The target is an ABM domain-containing protein: MSRFAPHLAPPYHAVIFTSLRRDGAPEDGYDAMAEEMAQRAARQPGYLGHESSRDADGFGITVSYWRDAEAVSGWKQEARHLLAQRLGRDRWYHHYVLRVACVERAYDGPEGR

The starting binder is a nanobody, numbered sequentially rather than by an antibody scheme: QVQLVESGGGMVQPGGSLRLSCAASGFTFNAPIMSWVRRAPGKGPEWVSTINLNNDYISYADSVKGRFTISRDNAKNTLYLQMNSLKPEDTALYYCATLTITRSGSSYHWGQGTQVTVSS

The predicted pose of the binder on its target:
């Protein structure tokens, strides 16, 4: 079982969400919100996969992959509406950074792929 | 439990055609990404083709472009690979793979594969 996004032929887009999670109780709703966001992203036009990891100190990175800029824009609108309904991102995070990038090249490893 | 069953493999002469199928069961067929991957004798896995849920992203490895066509029928929970103009280099065990969504990312599921052999 692999945690990797599927093999994708560039070019495509990546949305990179890096965040530091506030301390919270296990049932504070964050896990449910994160699961709903992943499921909603997966149903958006142009979704191509995602990868995510968060360490014990609450520092996390989620990368989602999208066909093009239009798909990224559509997802951003959907995500904004969902978070507005579920309390703002300020309640979940001390700090976050969102980056949008175009992936021009991608390579598998280690040597011999 | 997700289960994938590939079929349609066989022996064929160079220049021939085969159509592979992958039947999915054990989940509602809303897999956002499905792929074909092949493993030739003595080699590691090689990605062949990927299709997304709404068919608005389709991609192929350079080695198969123009000869292979991926498609999916979401009502039948089935992924297809039409392989034309087959070459001996296409000889491999062909797997379908599907993506399921978890909080931490993707989780790929693979079938057992179907053998394609291209030889005189």
């Amino acid at each position: 079982m692999s945690r990797f996004a599927p093999h994708l032929a560039p070019p495509y887009h990546a949305v990179i969400f890096t965040s530091l999670r506030r301390d919270g109780a296990p049932e504070d709703g964050y896990d449910a919100m994160a699961e709903e966001m992943a499921q909603r992203a997966a149903r958006q036009p142009g979704y191509l996969g995602h990868e995510s990891s968060r360490d014990a100190d609450g520092f996390g990175i989620t990368v989602s992959y999208w066909r093009d800029a239009e798909a990224v824009s559509g997802w951003k609108q959907e995500a904004r509406h969902l978070l507005a309904q579920r309390l703002g991102r300020d309640r979940w995070y001390h700090h976050y950074v969102l980056r949008v990038a175009c992936v021009e090249r991608a390579y598998d490893g280690p040597e011999g792929r | 439990q997700v289960q994938l069953v590939e079929s349609g493999g066989g022996m064929v002469q160079p220049g021939g055609s085969l159509r592979l199928s992958c039947a999915a069961s054990g989940f509602t067929f809303n897999a956002p990404i499905m792929s074909w991957v092949r493993r030739a004798p003595g080699k590691g896995p090689e990605w062949v083709s990927t299709i997304n849920l709404n068919n608005d992203y389709i991609s192929y490895a350079d080695s198969v472009k123009g000869r292979f066509t991926i498609s999916r029928d979401n009502a039948k929970n089935t992924l297809y690979l039409q392989m034309n103009s087959l070459k001996p280099e296409d000889t491999a065990l062909y797997y379908c793979a599907t993506l399921t969504i978890t909080r931490s990312g993707s989780s790929y599921h693979w079938g057992q594969g179907t053998q394609v052999t291209v030889s005189s």

All structures and effects on binding below are computed predictions, not measurements.

## Design 1: position 107

How does the nanobody fare with S to Y at position 107? It is predicted to bind better than the starting design.

In the binder's CDR3 loop, serine rests against only the target's M1, while tyrosine reaches both M1 and R3. The broad ring probably gives these long, flexible side chains more surface to lie on. Binder N52 also gains a hydrogen bond to the backbone of target Y47. This becomes the working design.

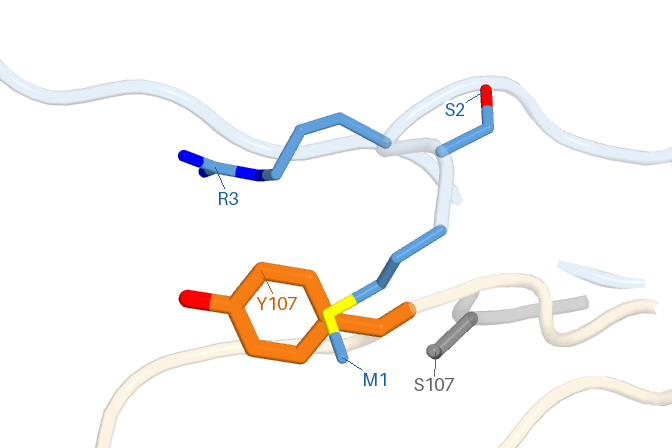
S to Y at position 107 beside target M1, S2 and R3, with the old side chain gray, the new one orange and the target's residues blue. Only one of the repeated predictions is pictured each time, with dashes for its possible hydrogen bonds; the text counts only contacts that most of the models share.

## Design 2: positions 35, 52 and 107

Is it true that combining S to R at position 35, N to W at position 52 and Y to W at position 107 weakens binding? Yes, the model expects it to bind less well.

Binder R35 hydrogen bonds to the backbone of target L48, W52 trades the target's Y47 and L48 for A42 and R43, and W107 loses target M1. The nanobody shifts, pulling its I33 off target P6 and L48. Three larger side chains may be too much to accommodate, though none can be blamed individually. All three are dropped.

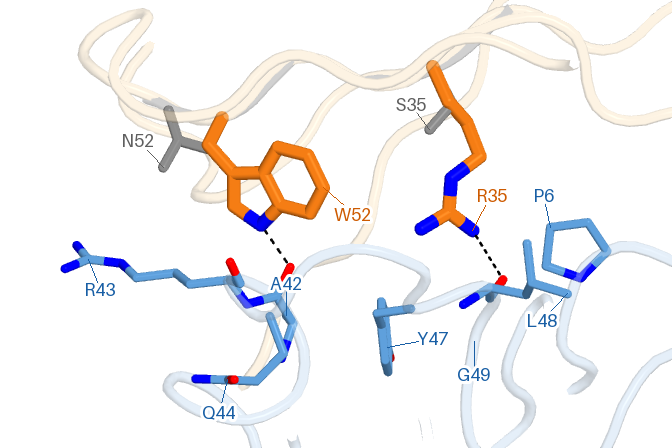
N to W at position 52 and S to R at position 35 near target P6, A42, R43 and L48, with the old binder overlaid on the new pose.

## Design 3: position 104

Does S to Y at position 104 make a better binder? No, it is predicted to bind worse than the working design.

This CDR3 serine has no consistent partner, and tyrosine only grazes target R3 and S52. Some packing appears elsewhere, but the binder loses hydrogen bonds from N52 to target Y47 and from S106 to target H50. The ring seems to offer too little in return, so serine stays.

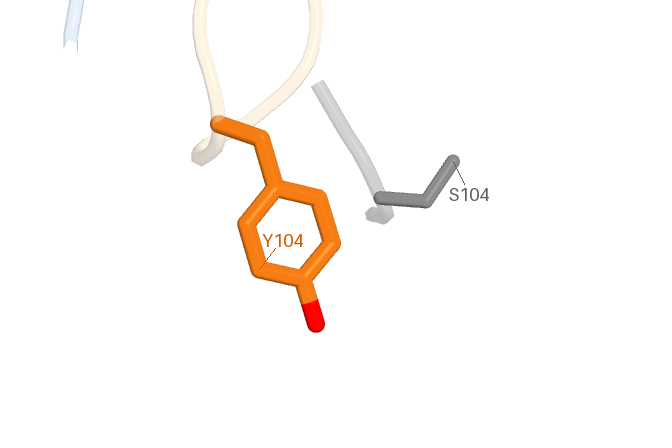
S to Y at position 104, with the old binder overlaid on the new pose and no target residue near enough to draw.

## Design 4: positions 103 and 109

Does the binder retain less affinity with R to K at position 103 and H to F at position 109? Yes, its computed affinity is lower.

Binder R103 lies along the target's helix at D31, A32 and E35, forming a salt bridge with E35. Lysine keeps the charge but touches only E35, without the bridge. Position 109 meets target M1 either way. Losing arginine's reach is a plausible cause, although the mutations are not tested separately. Neither is kept.

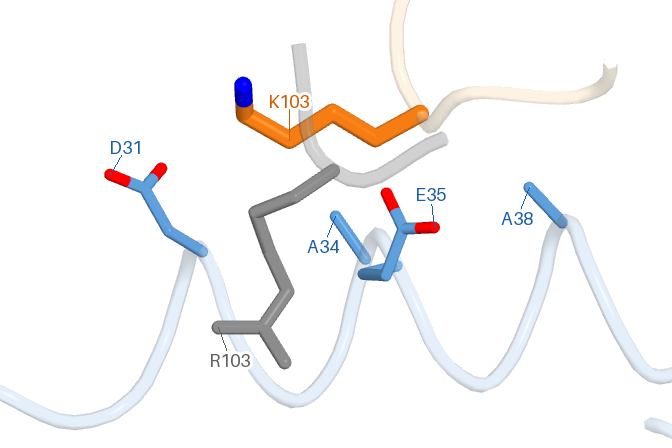
R to K at position 103 beside target D31, A34, E35 and A38, with the old binder overlaid on the new pose.

## Design 5: position 57

Does Y to A at position 57 reduce affinity? No, predicted affinity rises.

The CDR2 tyrosine touches target L8 and L48 and hydrogen bonds to the backbone of A9. Alanine gives up that bond and sits against target G46, L48 and R67, while the binder's W47 and T50 take over the contact with L8. A small side chain may let this face settle more snugly. A57 joins the working design.

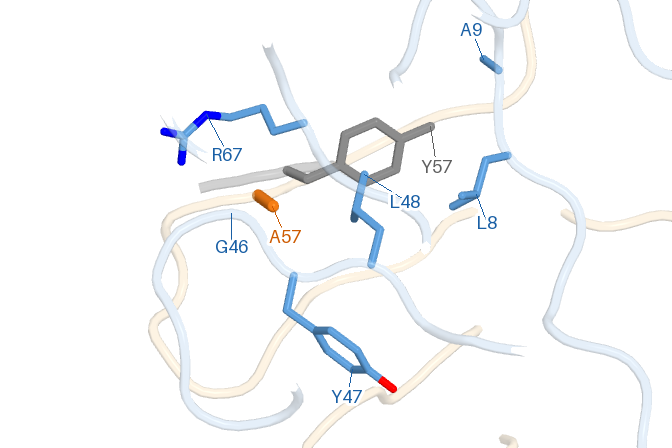
Y to A at position 57 among target L8, A9, G46, L48 and R67.

## Design 6: position 104

With A57 in place, how does S to Y at position 104 fare? It fares far worse than the working design in the prediction.

Neither side chain finds a lasting partner. Meanwhile, binder R103 loses its salt bridge to target E35, and binder S106 again loses its hydrogen bond to target H50. The ring appears to disturb its neighbors in the loop, and it is not carried forward.

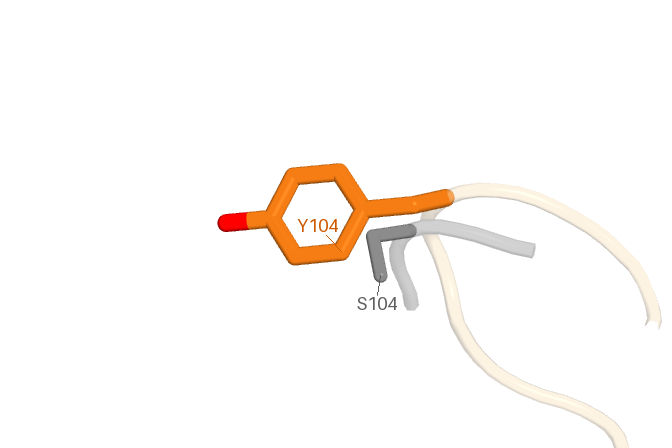
S to Y at position 104, with no target residue close enough to show.

## Design 7: position 105

Is it true that the nanobody no longer binds as well with G to Y at position 105? Yes, modelled binding is far weaker.

Glycine has no stable contact, whereas tyrosine leans on target R3 and hydrogen bonds through its backbone to target H50. However, the binder moves, and its R103 loses both target A32 and the salt bridge with E35. In this setting, the loop may need glycine's small size or flexibility. The working design is unchanged.

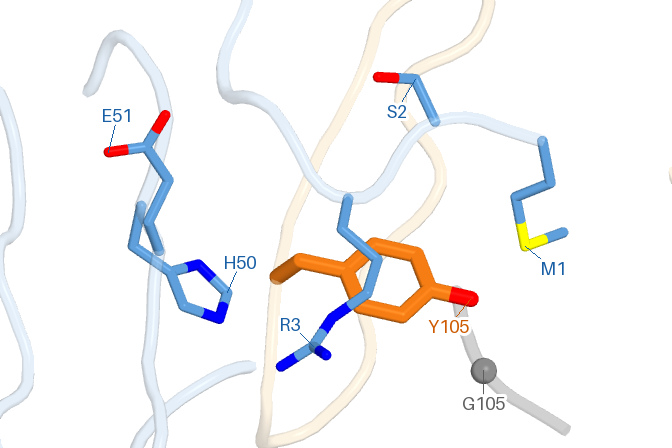
G to Y at position 105 near target M1, R3 and H50, with the old binder overlaid on the new pose.

## Design 8: position 102

Is the binder any better with T to S at position 102? No, predicted binding is about equal.

Both side chains merely brush target E35. Serine keeps threonine's hydroxyl and lacks its methyl group, which apparently contributes little here. The working design keeps threonine.

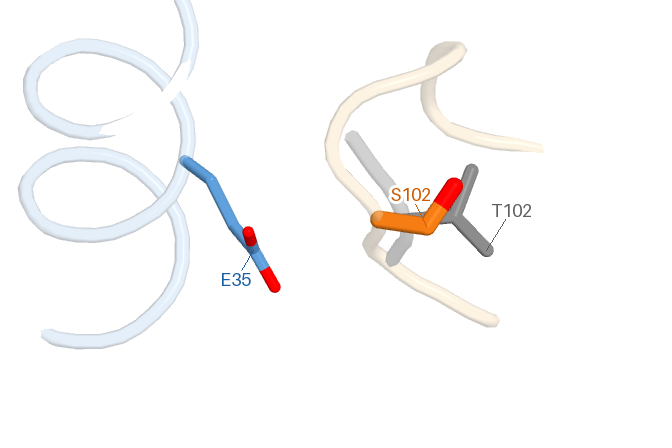
T to S at position 102 beside target E35.

## Design 9: position 56

Does a design with D to P at position 56 hold less affinity? Yes, it is expected to hold far less.

This CDR2 aspartate rests on target P45, hydrogen bonds to the backbone of G46, and holds R67 with both a salt bridge and a backbone hydrogen bond. Proline keeps none of this, and the binder shifts, separating its I33 from target L48 and G49. Proline has no charge and restricts the backbone, either of which could matter. Aspartate stays.

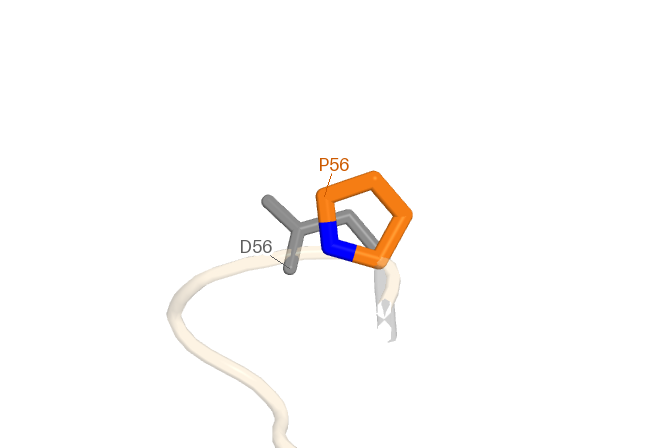
D to P at position 56, with the old binder overlaid on the new pose and no target residue near enough to draw.

## Design 10: position 56

Does D to N at position 56 reduce affinity? Yes, computed affinity falls.

Asparagine has nearly the shape of aspartate but is neutral. It too fails to hold target P45, G46 and R67, and the binder again changes position. Together with the proline result, this suggests that the negative charge facing R67 helps anchor CDR2. The binder keeps D56.

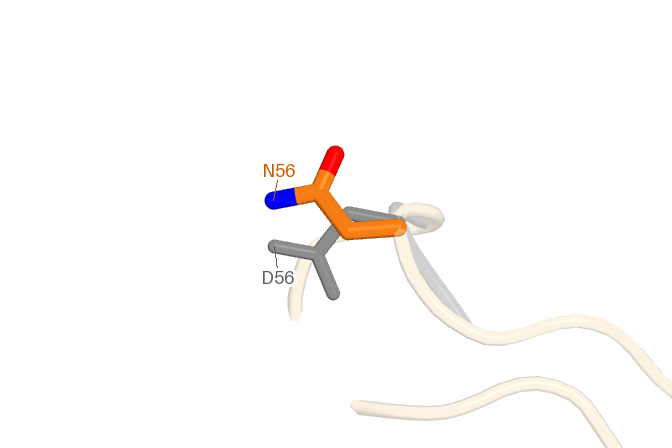
D to N at position 56, with the old binder overlaid on the new pose and no target residue close enough to show.

## Design 11: positions 53 and 108

How does the pairing of L to N at position 53 and Y to S at position 108 fare? It is predicted to bind worse than the working design.

Binder Y108 spreads across the target from S2 to P6 and hydrogen bonds to the backbone of H50. Serine bonds only to S2. At position 53, a faint contact with target R43 disappears. The lost aromatic surface looks like the larger cost, though the pair cannot establish that. Both mutations are discarded.

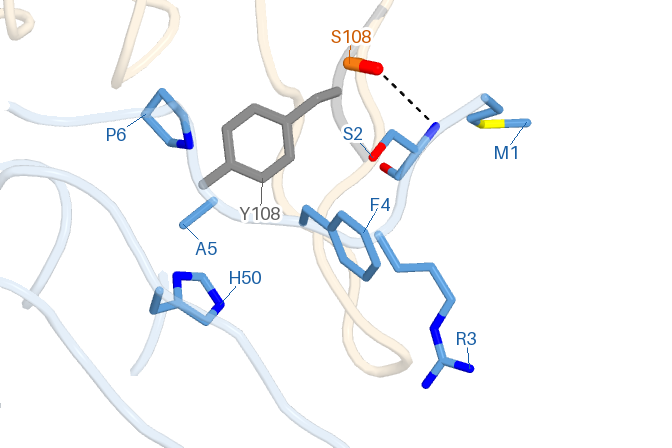
Y to S at position 108 beside target M1 through P6 and H50.

## Design 12: positions 99 and 105

Do L to M at position 99 and G to Y at position 105 together make a better binder? Yes, predicted binding improves.

Leucine only skims target Y47 and H50, while methionine settles against P6. Tyrosine, unlike glycine, covers target M1 and R3. Binder I33 also regains target P6, and binder T50 bonds to the backbone of target H7.

The same tyrosine alone does far worse in design 7, so flexible methionine may help the loop accommodate it. Methionine's effect without the tyrosine is untested. Both enter the working design.

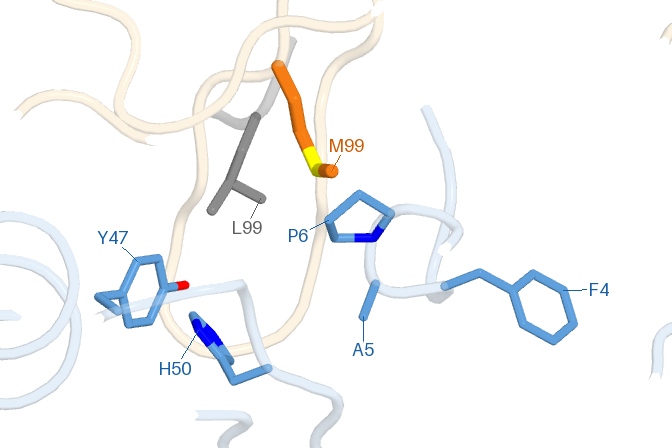
L to M at position 99 among target F4, A5, P6, Y47 and H50.

## Design 13: positions 50 and 59

Is it true that T to P at position 50 with S to D at position 59 weakens binding? Yes, by a wide margin in the prediction.

The original CDR2 residues both touch target L8 and hydrogen bond to the backbone on either side, at H7 and A9. Proline loses its hold, and aspartate instead forms a salt bridge with target R67. The binder shifts, and its I33 leaves target P6 and L48. One new charge pair apparently cannot offset these losses, and neither mutation is kept.

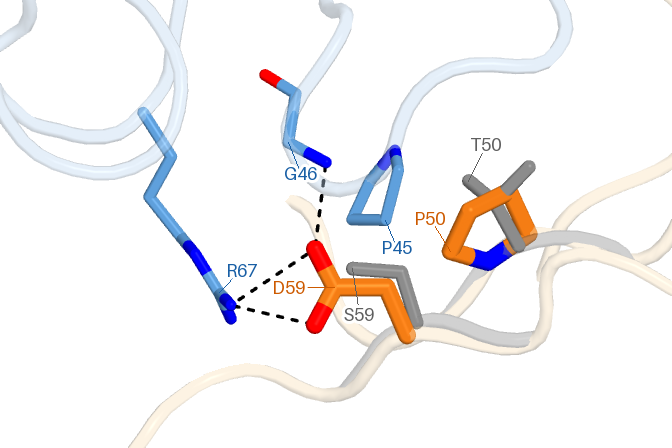
S to D at position 59 and T to P at position 50 with target P45, G46 and R67, the old binder overlaid on the new pose.

## Design 14: positions 57, 101 and 108

Is less affinity retained with A to L at position 57, I to Q at position 101 and Y to W at position 108? Yes, the computed affinity is far lower.

The model cannot place this binder reliably, so there are no new contacts to explain the result. Leucine might crowd alanine's spot by target G46, L48 and R67. Polar glutamine might suit target A38 and A42 less than isoleucine does, and tryptophan adds bulk near target S2. The working design stands.

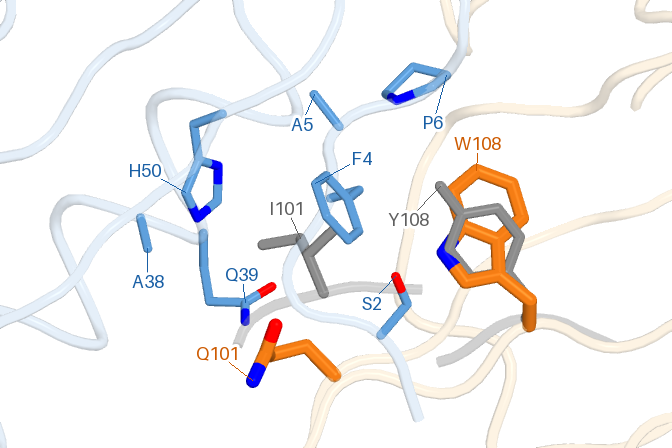
Y to W at position 108 and I to Q at position 101, overlaid on the earlier pose near target S2, P6, A38, Q39 and H50.

## Design 15: positions 33, 104 and 106

Do I to L at position 33, S to Y at position 104 and S to T at position 106 reduce affinity? No, predicted affinity increases.

Leucine in CDR1 keeps isoleucine's contacts with target P6, Y47 and L48. Threonine preserves the backbone pairing with target S2 but drops a hydrogen bond to F4. Tyrosine now lies against the target's strand at S52 and S53, which serine hardly reaches.

That tyrosine hurts twice on its own, so its fit here may depend on its changed surroundings. No single mutation can take the credit, and all three are carried forward.

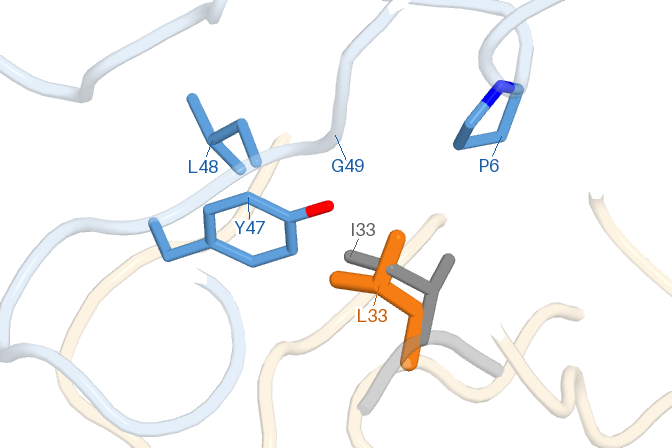
I to L at position 33 against target P6, Y47, L48 and G49.

## Design 16: position 99

How does M to V at position 99 fare? It is predicted to bind far worse than the working design.

Methionine rests on target P6, which the shorter, branched valine scarcely reaches. Binder I101 gains a contact with target H50, but this evidently does not compensate. Reach and flexibility seem to matter beyond being hydrophobic, so methionine stays.

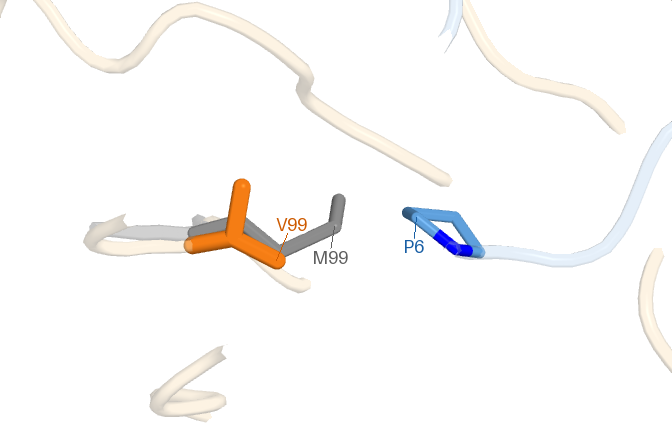
M to V at position 99 beside target P6.

## What the predictions favor

Design 15 is the best overall, with far better predicted binding than the start. It carries L33, A57, M99, Y104, Y105, T106 and Y107: QVQLVESGGGMVQPGGSLRLSCAASGFTFNAPLMSWVRRAPGKGPEWVSTINLNNDAISYADSVKGRFTISRDNAKNTLYLQMNSLKPEDTALYYCATMTITRYYTYYHWGQGTQVTVSS

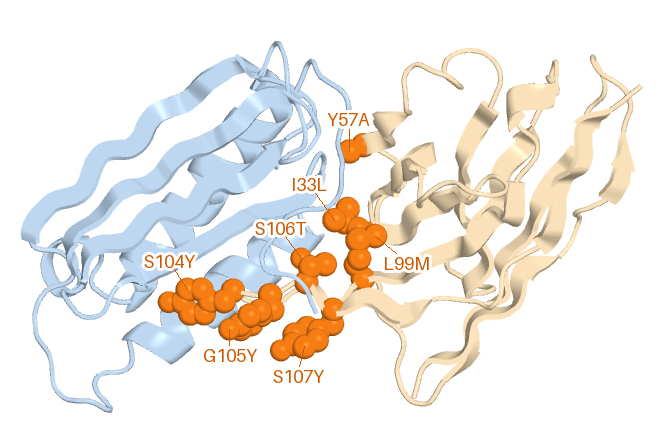
The final complex, with the target pale blue, the binder pale orange and side chains that differ from the start as orange spheres.

The predictions favor hydrophobic cover for the target's P6, L8, Y47 and L48, supplied by binder L33, W47 and a long, flexible M99. In CDR2, they favor a negative charge at position 56 facing target R67, next to a small residue at 57. In CDR3, they favor tyrosines at 105, 107 and 108 along the target's first three residues, and an arginine at 103 by the acidic helix bearing D31 and E35.

They disfavor neutralizing binder D56, shortening M99, and the tested designs that put proline in CDR2. Tyrosines at 104 and 105 are favored only in combination with other mutations. Above all, the predictions discourage gaining a local contact at the cost of dislodging the binder from the contacts it already has.